Q: The target is the bacterial large ribosomal subunit protein bL21: MYAVIKTGGKQYRVVSGEKIKVEQIPAEVGAEITLDQVLMVGEGESVKIGSPLVPGATVTAKVIAQGRHPKVKIFKMRRRKHYQKHQGHRQNFTEIEISGIAA

The starting nanobody, numbered sequentially, is: DVQLVESGGGLVQPGGSLRLSCAASGFTHSINGQGWFRQAPGKEREFIGAINIGGGNFFYAVSVKGRFTISRDNSKNTLYLQMNSLRPEDTAVYYCAATWSRDPPTLNHFYWGQGTLVTVSS

Co-folded model of the target and the binder:
Amino acid sequence: MYAVIKTGGKQYRVVSGEKIKVEQIPAEVGAEITLDQVLMVGEGESVKIGSPLVPGATVTAKVIAQGRHPKVKIFKMRRRKHYQKHQGHRQNFTEIEISGIAA
Amino acid sequence: DVQLVESGGGLVQPGGSLRLSCAASGFTHSINGQGWFRQAPGKEREFIGAINIGGGNFFYAVSVKGRFTISRDNSKNTLYLQMNSLRPEDTAVYYCAATWSRDPPTLNHFYWGQGTLVTVSS
């Protein structure tokens, strides 16, 4: 059984036991949470597609880490000009482990 | 100065309802997420629910799903917690928290409000 969830503006296809990194969730490590946007649930040939959400579908997860993505440096070269550009933005993430999918 | 101010706490009977507010002010940057936590006497702080503002997702602790509802007024940077079907075990100090996109990974909940007391008793 798999689900497609939407969190932080991105979609993830997940199965139980899978670990994914998502946009930061303000919860402590160890918290058990529910994910509110389940777009699709599939098992074998059976697929439930939401309009936009699948009614009654539940995806639960455990927060296993809070962190930041590595800093990305961007080098840019312009003809006859040099720019100093600070591209060192780092985004926070929350790593979750999918603990259950129910439909 | 960044401030989170909770309000709406009080005494309520079991089965009752209460609505908490968390007004956030003093920002020079956008809030990335807001959430609710609670701490009962003698217990560790417990996650209740949150929103990640960029994606518009709501997250709830399994313990409160179906009873508690979070909403946010984006124009006022105010987070609400609607608590229904209250039980004596919901008695706690309720804290609001906010995170920023520039926060270090280990401090993703570093801005905390002062808390508002909710007592559920006959």
């Amino acid at each position: 059984m798999y689900a497609v969830i939407k969190t932080g503006g991105k979609q993830y296809r997940v199965v139980s036991g899978e670990k994914i990194k998502v946009e930061q969730i303000p919860a402590e490590v160890g918290a058990e949470i529910t994910l509110d946007q389940v777009l699709m649930v599939g098992e074998g040939e059976s697929v439930k597609i939401g309009s936009p959400l699948v009614p009654g579908a539940t995806v639960t997860a455990k927060v296993i880490a809070q962190g930041r993505h590595p800093k990305v440096k961007i080098f840019k070269m312009r003809r006859r000009k040099h720019y100093q550009k600070h591209q060192g933005h780092r985004q926070n993430f929350t790593e979750i482990e999918i603990s259950g999918i129910a439909a | 100065d960044v401030q989170l101010v909770e309000s709406g706490g009080g005494l309520v009977q079991p089965g009752g309802s209460l609505r908490l507010s968390c007004a956030a002010s003093g920002f020079t940057h956008s809030i990335n997420g807001q959430g609710w936590f609670r701490q009962a006497p003698g217990k560790e702080r417990e996650f209740i629910g949150a929103i990640n503002i960029g994606g518009g997702n709501f997250f709830y602790a399994v313990s409160v799903k179906g009873r508690f509802t979070i909403s946010r007024d984006n124009s006022k940077n105010t987070l609400y917690l609607q608590m229904n079907s209250l039980r004596p075990e919901d008695t706690a100090v309720y804290y609001c928290a906010a995170t920023w996109s520039r926060d270090p990974p280990t401090l993703n909940h570093f801005y905390w409000g002062q808390g508002t007391l909710v007592t559920v008793s006959s």

A: All structures and effects on binding here come from a computer model, not from measurement.

Q: What does Ala50Leu + Asn57Arg + Ser101Gln do to the nanobody?

A: Ala50 rests on target Pro26, Asn57 hydrogen-bonds to target Lys6, Gly8 and Asp36, and Ser101 grazes target Arg90 and Asn92. Predicted affinity falls. No reliable pose emerges; the larger side chains may crowd the interface.

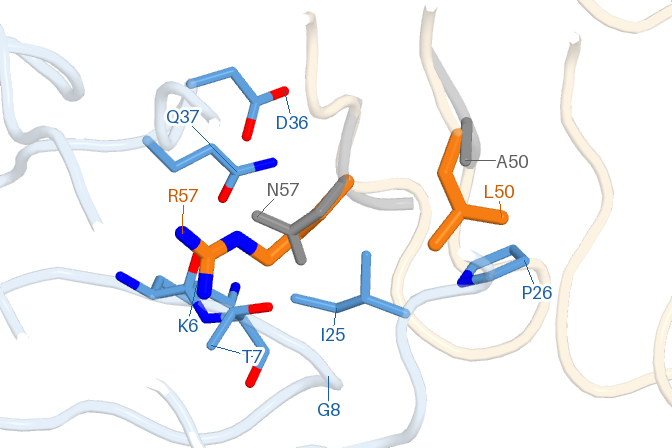
Asn57Arg and Ala50Leu are overlaid on the starting pose, old side chains gray and new ones orange, with target residues including Pro26 and Asp36 in blue. Here and below, any dashes link polar atoms that lie close in one sampled model; the text follows the consensus of the predictions, so the two can differ.

Q: And Gly33Leu + Pro105Thr?

A: Gly33 brushes target Pro26, while Pro105 lies against target Gln66 and Gly67. The modelled interface deteriorates, so the starting design remains the current lead. Placement is uncertain, perhaps because leucine lacks room or the CDR3 loop changes shape.

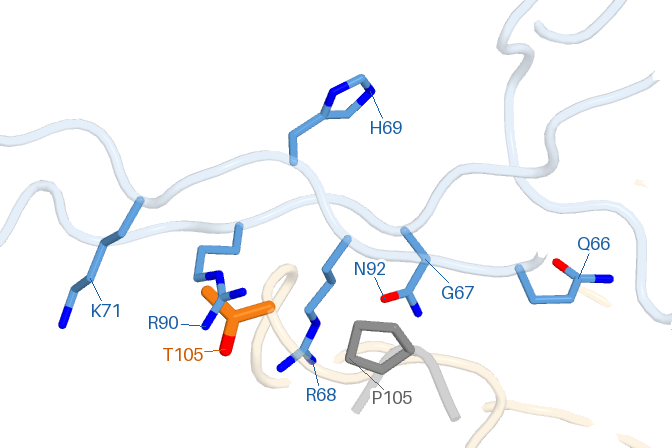
Pro105Thr is overlaid on the starting pose near target Gln66 and Gly67.

Q: What about Thr99Tyr + Ser101Gly + Leu107Tyr?

A: In CDR3, Thr99 hydrogen-bonds to target Gln24, Ser101 skims the surface, and Leu107 has no lasting contact. Predicted affinity rises sharply, making this the current lead. The pose shifts: Tyr99 and framework Phe37 meet target Pro26, and Gly101 forms a backbone hydrogen bond with target Asn92. Tyr107 has no steady partner. Aromatic rings suit proline, and glycine may let the backbone approach, but no change is tested alone.

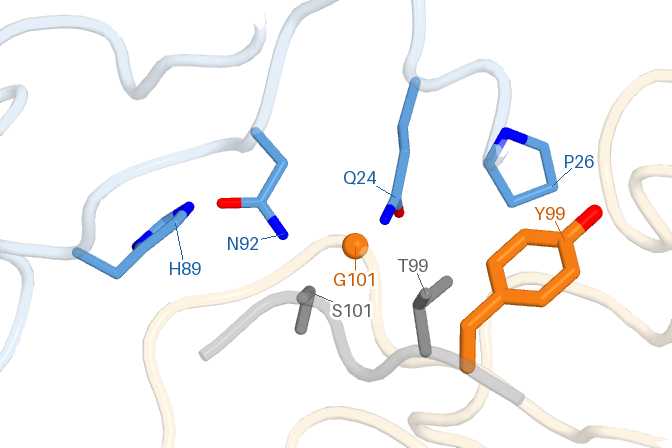
Ser101Gly and Thr99Tyr appear with target Gln24, Pro26 and Asn92.

Q: How does Phe59Ile + Asp103Thr + Pro105Phe fare?

A: Phe59, in CDR2, touches target Ile25 and Leu35, Asp103 pairs backbones with target Arg90, and Pro105 now lacks steady contact. The modelled interface improves, and this mutant becomes the current lead. Ile59 meets target Ile33, the Thr103 backbone bonds to target Asn92, and Phe105 covers target Gln24, Pro26 and Gln66. That packing may outweigh binder Asn57 losing its bonds to target Lys6 and Gly8.

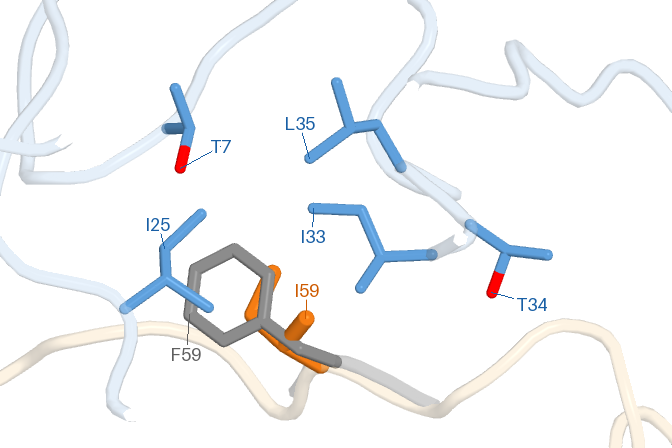
Phe59Ile is shown with target Ile25, Ile33 and Leu35.

Q: What follows from Gly33Phe + Asn52Arg + Pro104Gly?

A: Gly33 has no stable contact, Asn52 grazes target Gln24, and Pro104 leans on target Arg68. Predicted affinity falls steeply. With no dependable pose, added bulk and a looser loop are only possible causes.

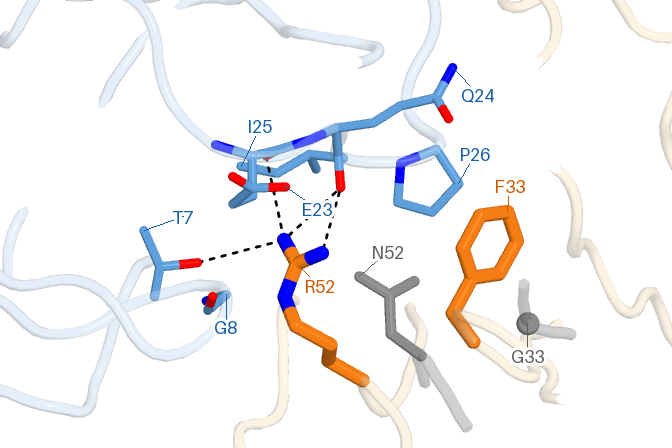
Asn52Arg and Gly33Phe appear with target Glu23, Gln24 and Pro26.

Q: And Ile59Asn + Arg102Tyr + Tyr107Phe?

A: In the current lead, Ile59 touches target Ile33, Arg102 touches target His89, and Tyr107 hydrogen-bonds to target Glu28. The modelled interface deteriorates badly, leaving no clear pose. Asparagine probably suits the nonpolar patch poorly, and phenylalanine lacks tyrosine's bonding hydroxyl.

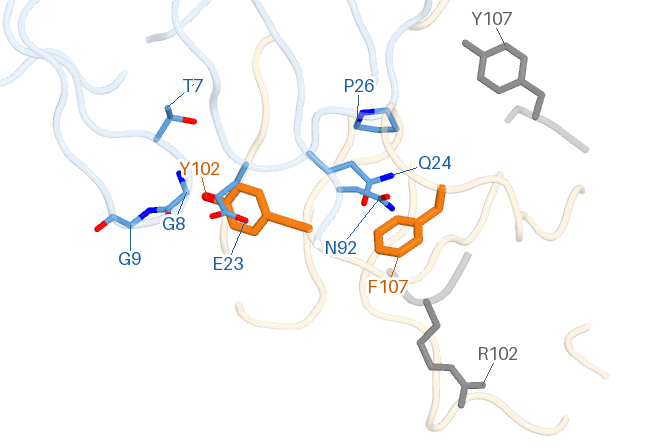
Tyr107Phe and Arg102Tyr are overlaid on the earlier pose with target Gln24, Pro26 and Asn92.

Q: What happens with Asn32His + Tyr99Val?

A: Asn32, in CDR1, hydrogen-bonds to target Gln24, and Tyr99 covers target Gln24 and Pro26. There is a large fall in predicted affinity. The model cannot place this mutant reliably; both changes may loosen its hold around Gln24.

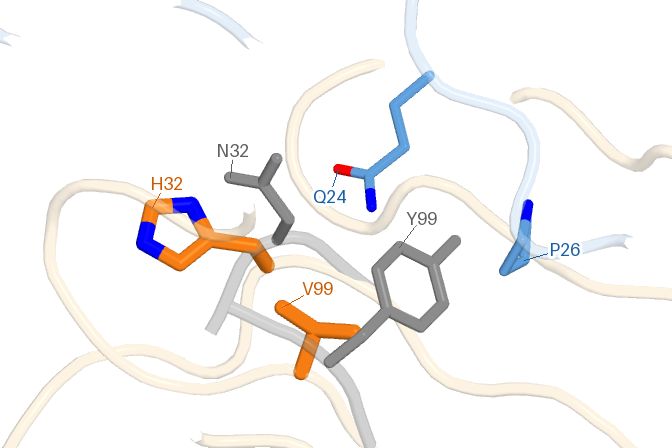
Tyr99Val and Asn32His are set on the earlier pose beside target Gln24 and Pro26.

Q: And Asn57Asp + Phe105Gln?

A: Asn57 touches target Gln37, while Phe105 spans target Gln24, Pro26 and Gln66. The modelled interface deteriorates markedly. Asp57 gains hydrogen bonds to target Thr7 and Gly8, but Gln105 disengages and binder Asn32 loses its bond to Gln24. Losing the ring plausibly costs more than the new bonds return.

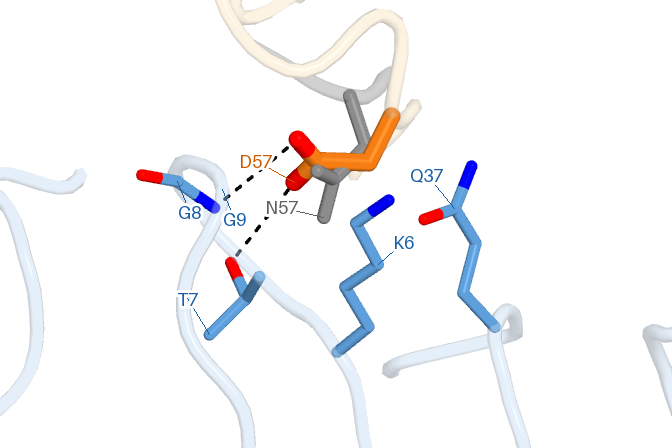
Asn57Asp is shown with target Thr7, Gly8 and Gln37.

Q: What about Asn52Leu + Ile59Tyr + Phe105Asn?

A: Asn52 brushes target Gln24, Ile59 meets target Ile33, and Phe105 covers the patch around target Pro26. Predicted affinity falls a long way. Leu52 makes only glancing contact, while Tyr59 bonds to target Thr7 and touches target Ile25 and Leu35. Asn105 finds no partner, and bonds to target Gln24 and Asn92 vanish. This again suggests that a polar residue cannot replace Phe105 in this pose.

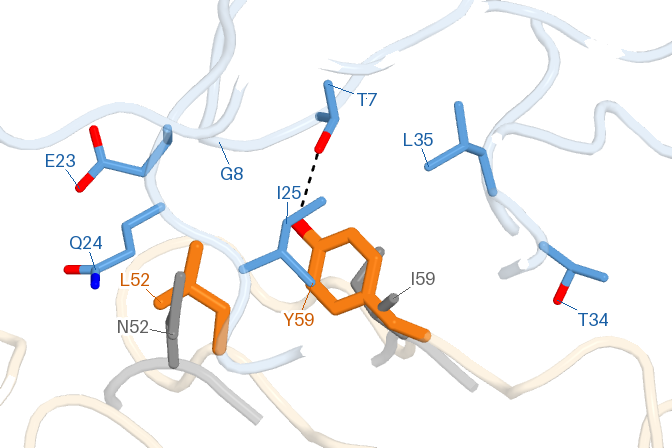
Ile59Tyr and Asn52Leu appear with target Thr7, Gln24, Ile25 and Leu35.

Q: How does Thr103Tyr + Phe110Asp do?

A: The Thr103 backbone bonds to target Asn92, and Phe110 rests on target Pro26. Predicted affinity rises, and this mutant is now the current lead. In a shifted pose, Tyr103 lies along target Gln66 and Gly67 and bonds to the backbone of target Arg68, while Asp110 has no steady contact. Framework Phe37 and Phe47 leave target Pro26 and pack against Glu28. Tyrosine's reach along the strand may help, though the two changes cannot be separated.

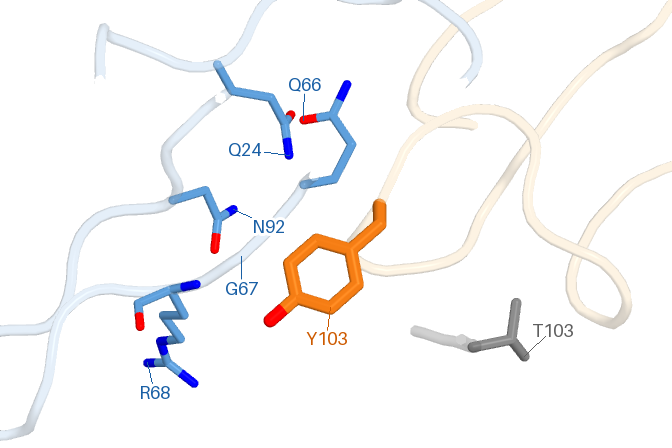
Thr103Tyr is shown with target Gln66, Gly67 and Arg68, the old binder overlaid on the new pose.

Q: And Ala50Arg + Arg102Gln?

A: Ala50 touches target Pro26. Arg102 bonds through its backbone to target Gln24 and lies against target Asn92 and the like-charged Arg68. The modelled interface deteriorates severely, with no trustworthy pose. Crowding at position 50 could outweigh any relief from repulsion.

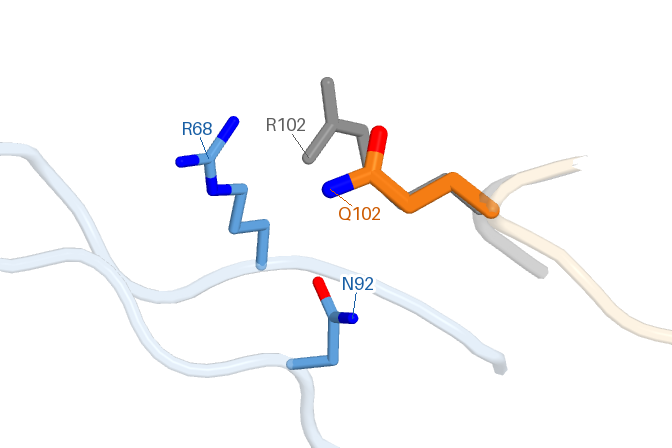
Arg102Gln is overlaid on the earlier pose beside target Arg68 and Asn92.

Q: What comes of Ile59Arg + Arg102Tyr + Phe105Tyr?

A: Ile59 now nestles among target Ile25, Pro26 and Ile33, Arg102 adjoins target Arg68, and Phe105 only skims target Pro26 to Glu28. Predicted affinity falls heavily. The pose is unresolved, but a charge in that hydrophobic patch is probably costly.

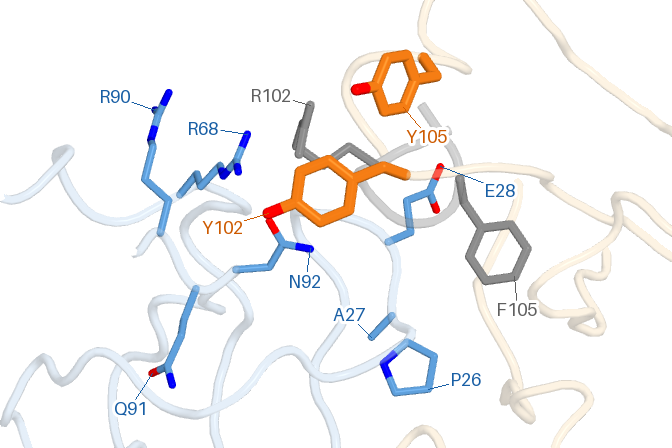
Arg102Tyr and Phe105Tyr are set on the earlier pose with target Pro26, Glu28 and Arg68.

Q: And Ala50Leu + Arg102Glu + Pro104Met?

A: Ala50 meets target Pro26, Arg102 meets target Arg68, and Pro104 now fits against target Gln24, Pro26 and Gln66. The modelled interface deteriorates greatly. No convincing pose remains, so any attraction between glutamate and Arg68 seems insufficient to offset lost fit.

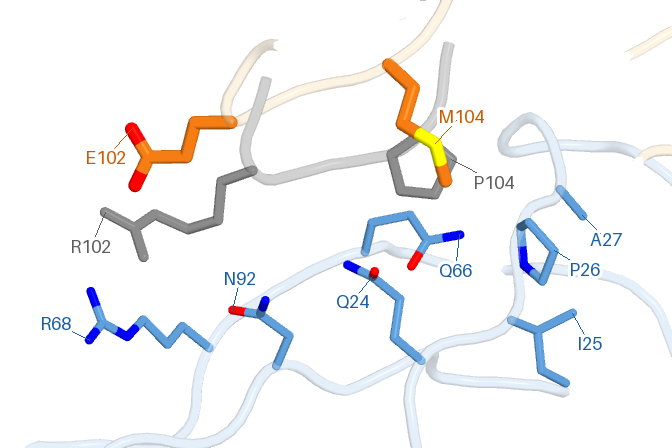
Arg102Glu and Pro104Met are overlaid on the earlier pose with target Pro26, Gln66 and Arg68.

Q: What about Ile59Leu + Tyr103Val + Phe105Arg?

A: Ile59 occupies the target's hydrophobic patch, Tyr103 follows target Gln66 to Arg68, and Phe105 grazes the target's Pro26 loop. Predicted affinity falls sharply. New contacts are uncertain, though valine presumably cannot reproduce tyrosine's reach or hydrogen bond.

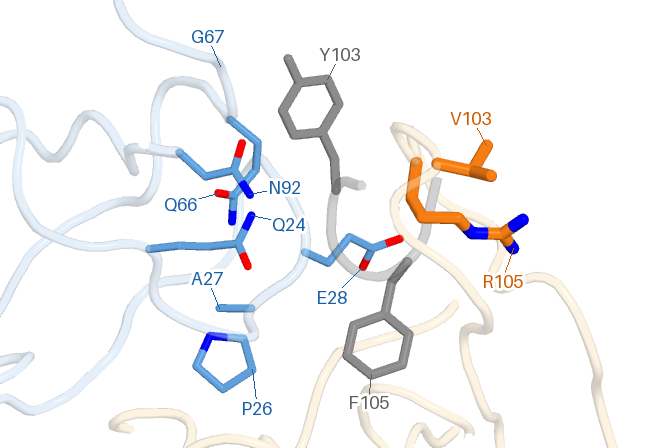
Tyr103Val and Phe105Arg are placed on the earlier pose with target Glu28, Gln66 and Gly67.

Q: How does Asn52Arg + Ile59Phe + Pro104Gly fare?

A: All three original residues touch target Pro26. The modelled interface deteriorates substantially. Arg52 and Phe59 keep that contact, but Phe59 trades target Ile33 for Leu35, and Gly104 merely brushes target Gln24. Losing proline's packing and stiffness may contribute.

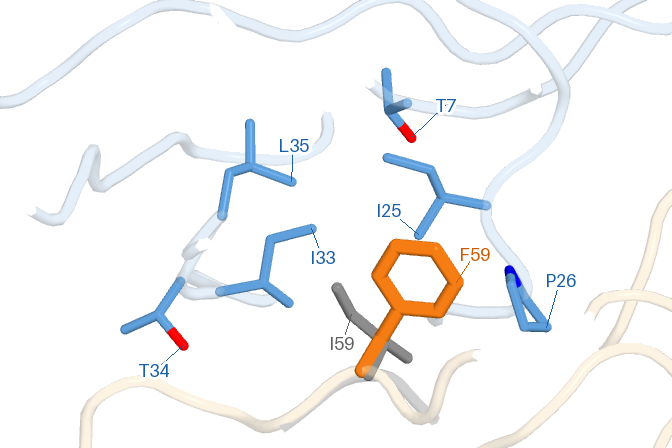
Ile59Phe appears with target Ile25, Pro26, Ile33 and Leu35.

Q: What does Ala50Ile + Arg102Thr + Pro104Ile do?

A: Ala50 and Pro104 touch target Pro26, and Arg102 touches target Arg68 and Asn92. The modelled interface deteriorates badly. No dependable pose emerges; added bulk at position 50 and the loss of proline's ring may both spoil the fit.

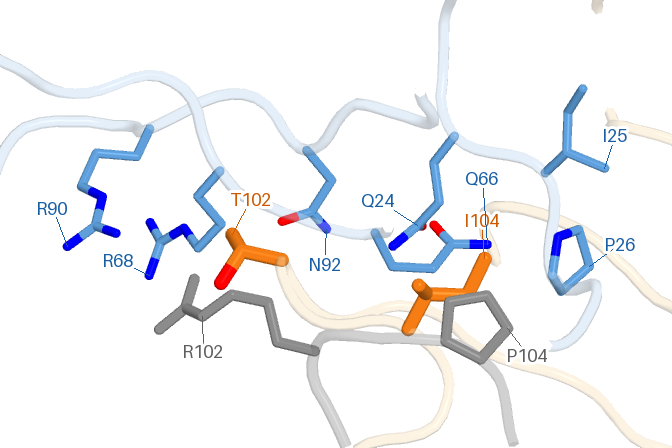
Pro104Ile and Arg102Thr appear with target Pro26, Gln66 and Arg68.

Q: And Ile59Phe + Pro104Gly + Phe105Tyr?

A: Ile59 and Pro104 both press on target Pro26, which Phe105 only grazes. Predicted affinity falls far below the current lead's. There is no reliable pose to explain it, although Ile59Phe and Pro104Gly are suspects, since they also fare poorly alongside Asn52Arg.

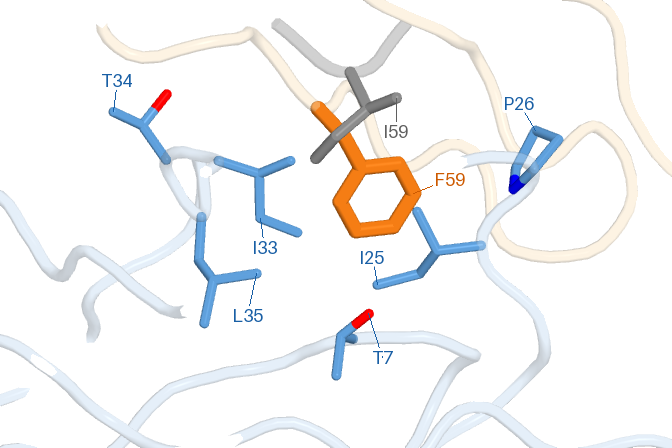
Ile59Phe is shown with target Ile25, Ile33 and Leu35.

Q: What about Tyr99Gln + Arg102Asn + Pro104Leu?

A: Tyr99 lightly touches target Gln24 and Pro26, Arg102 lies against target Arg68 and Asn92, and Pro104 contacts target Gln24, Pro26 and Gln66. Predicted affinity falls steeply. Placement is unreliable, possibly because CDR3 loses its fitted shape.

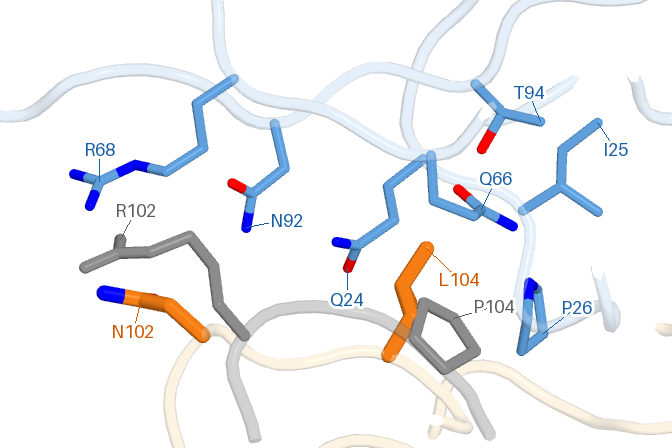
Pro104Leu and Arg102Asn appear with target Gln24, Pro26, Arg68 and Asn92.

Q: Which design is best overall?

A: The one carrying Phe59Ile + Thr99Tyr + Ser101Gly + Asp103Tyr + Pro105Phe + Leu107Tyr + Phe110Asp: DVQLVESGGGLVQPGGSLRLSCAASGFTHSINGQGWFRQAPGKEREFIGAINIGGGNFIYAVSVKGRFTISRDNSKNTLYLQMNSLRPEDTAVYYCAAYWGRYPFTYNHDYWGQGTLVTVSS

Its predicted affinity is far above the start's, and its modelled interface is moderately confident.

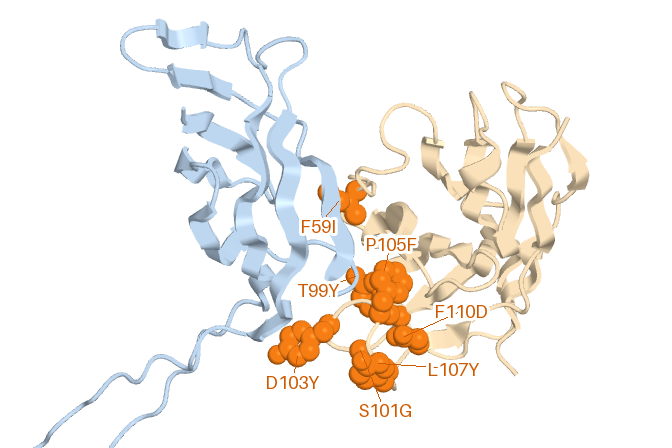
The final complex shows the target in pale blue and the binder in pale orange, with changed side chains as orange spheres.

Q: What does this target want from a binder?

A: The predictions favor close nonpolar packing around target Pro26, from a small Ala50, an aliphatic Ile59 and a rigid Pro104. They favor Tyr103 along target Gln66 to Arg68, with Arg102 retained despite the nearby like charge. In the framework, Tyr60 and Val62 pair backbones with target Thr34 and Glu32, Phe37 and Phe47 cover target Glu28, and Arg45 and Lys65 form salt bridges with target Glu28 and Asp36. The predictions disfavor bulk at binder position 50, polar or charged residues at 59 and 105, and replacing Arg102 or Pro104, although each lesson rests on combined changes.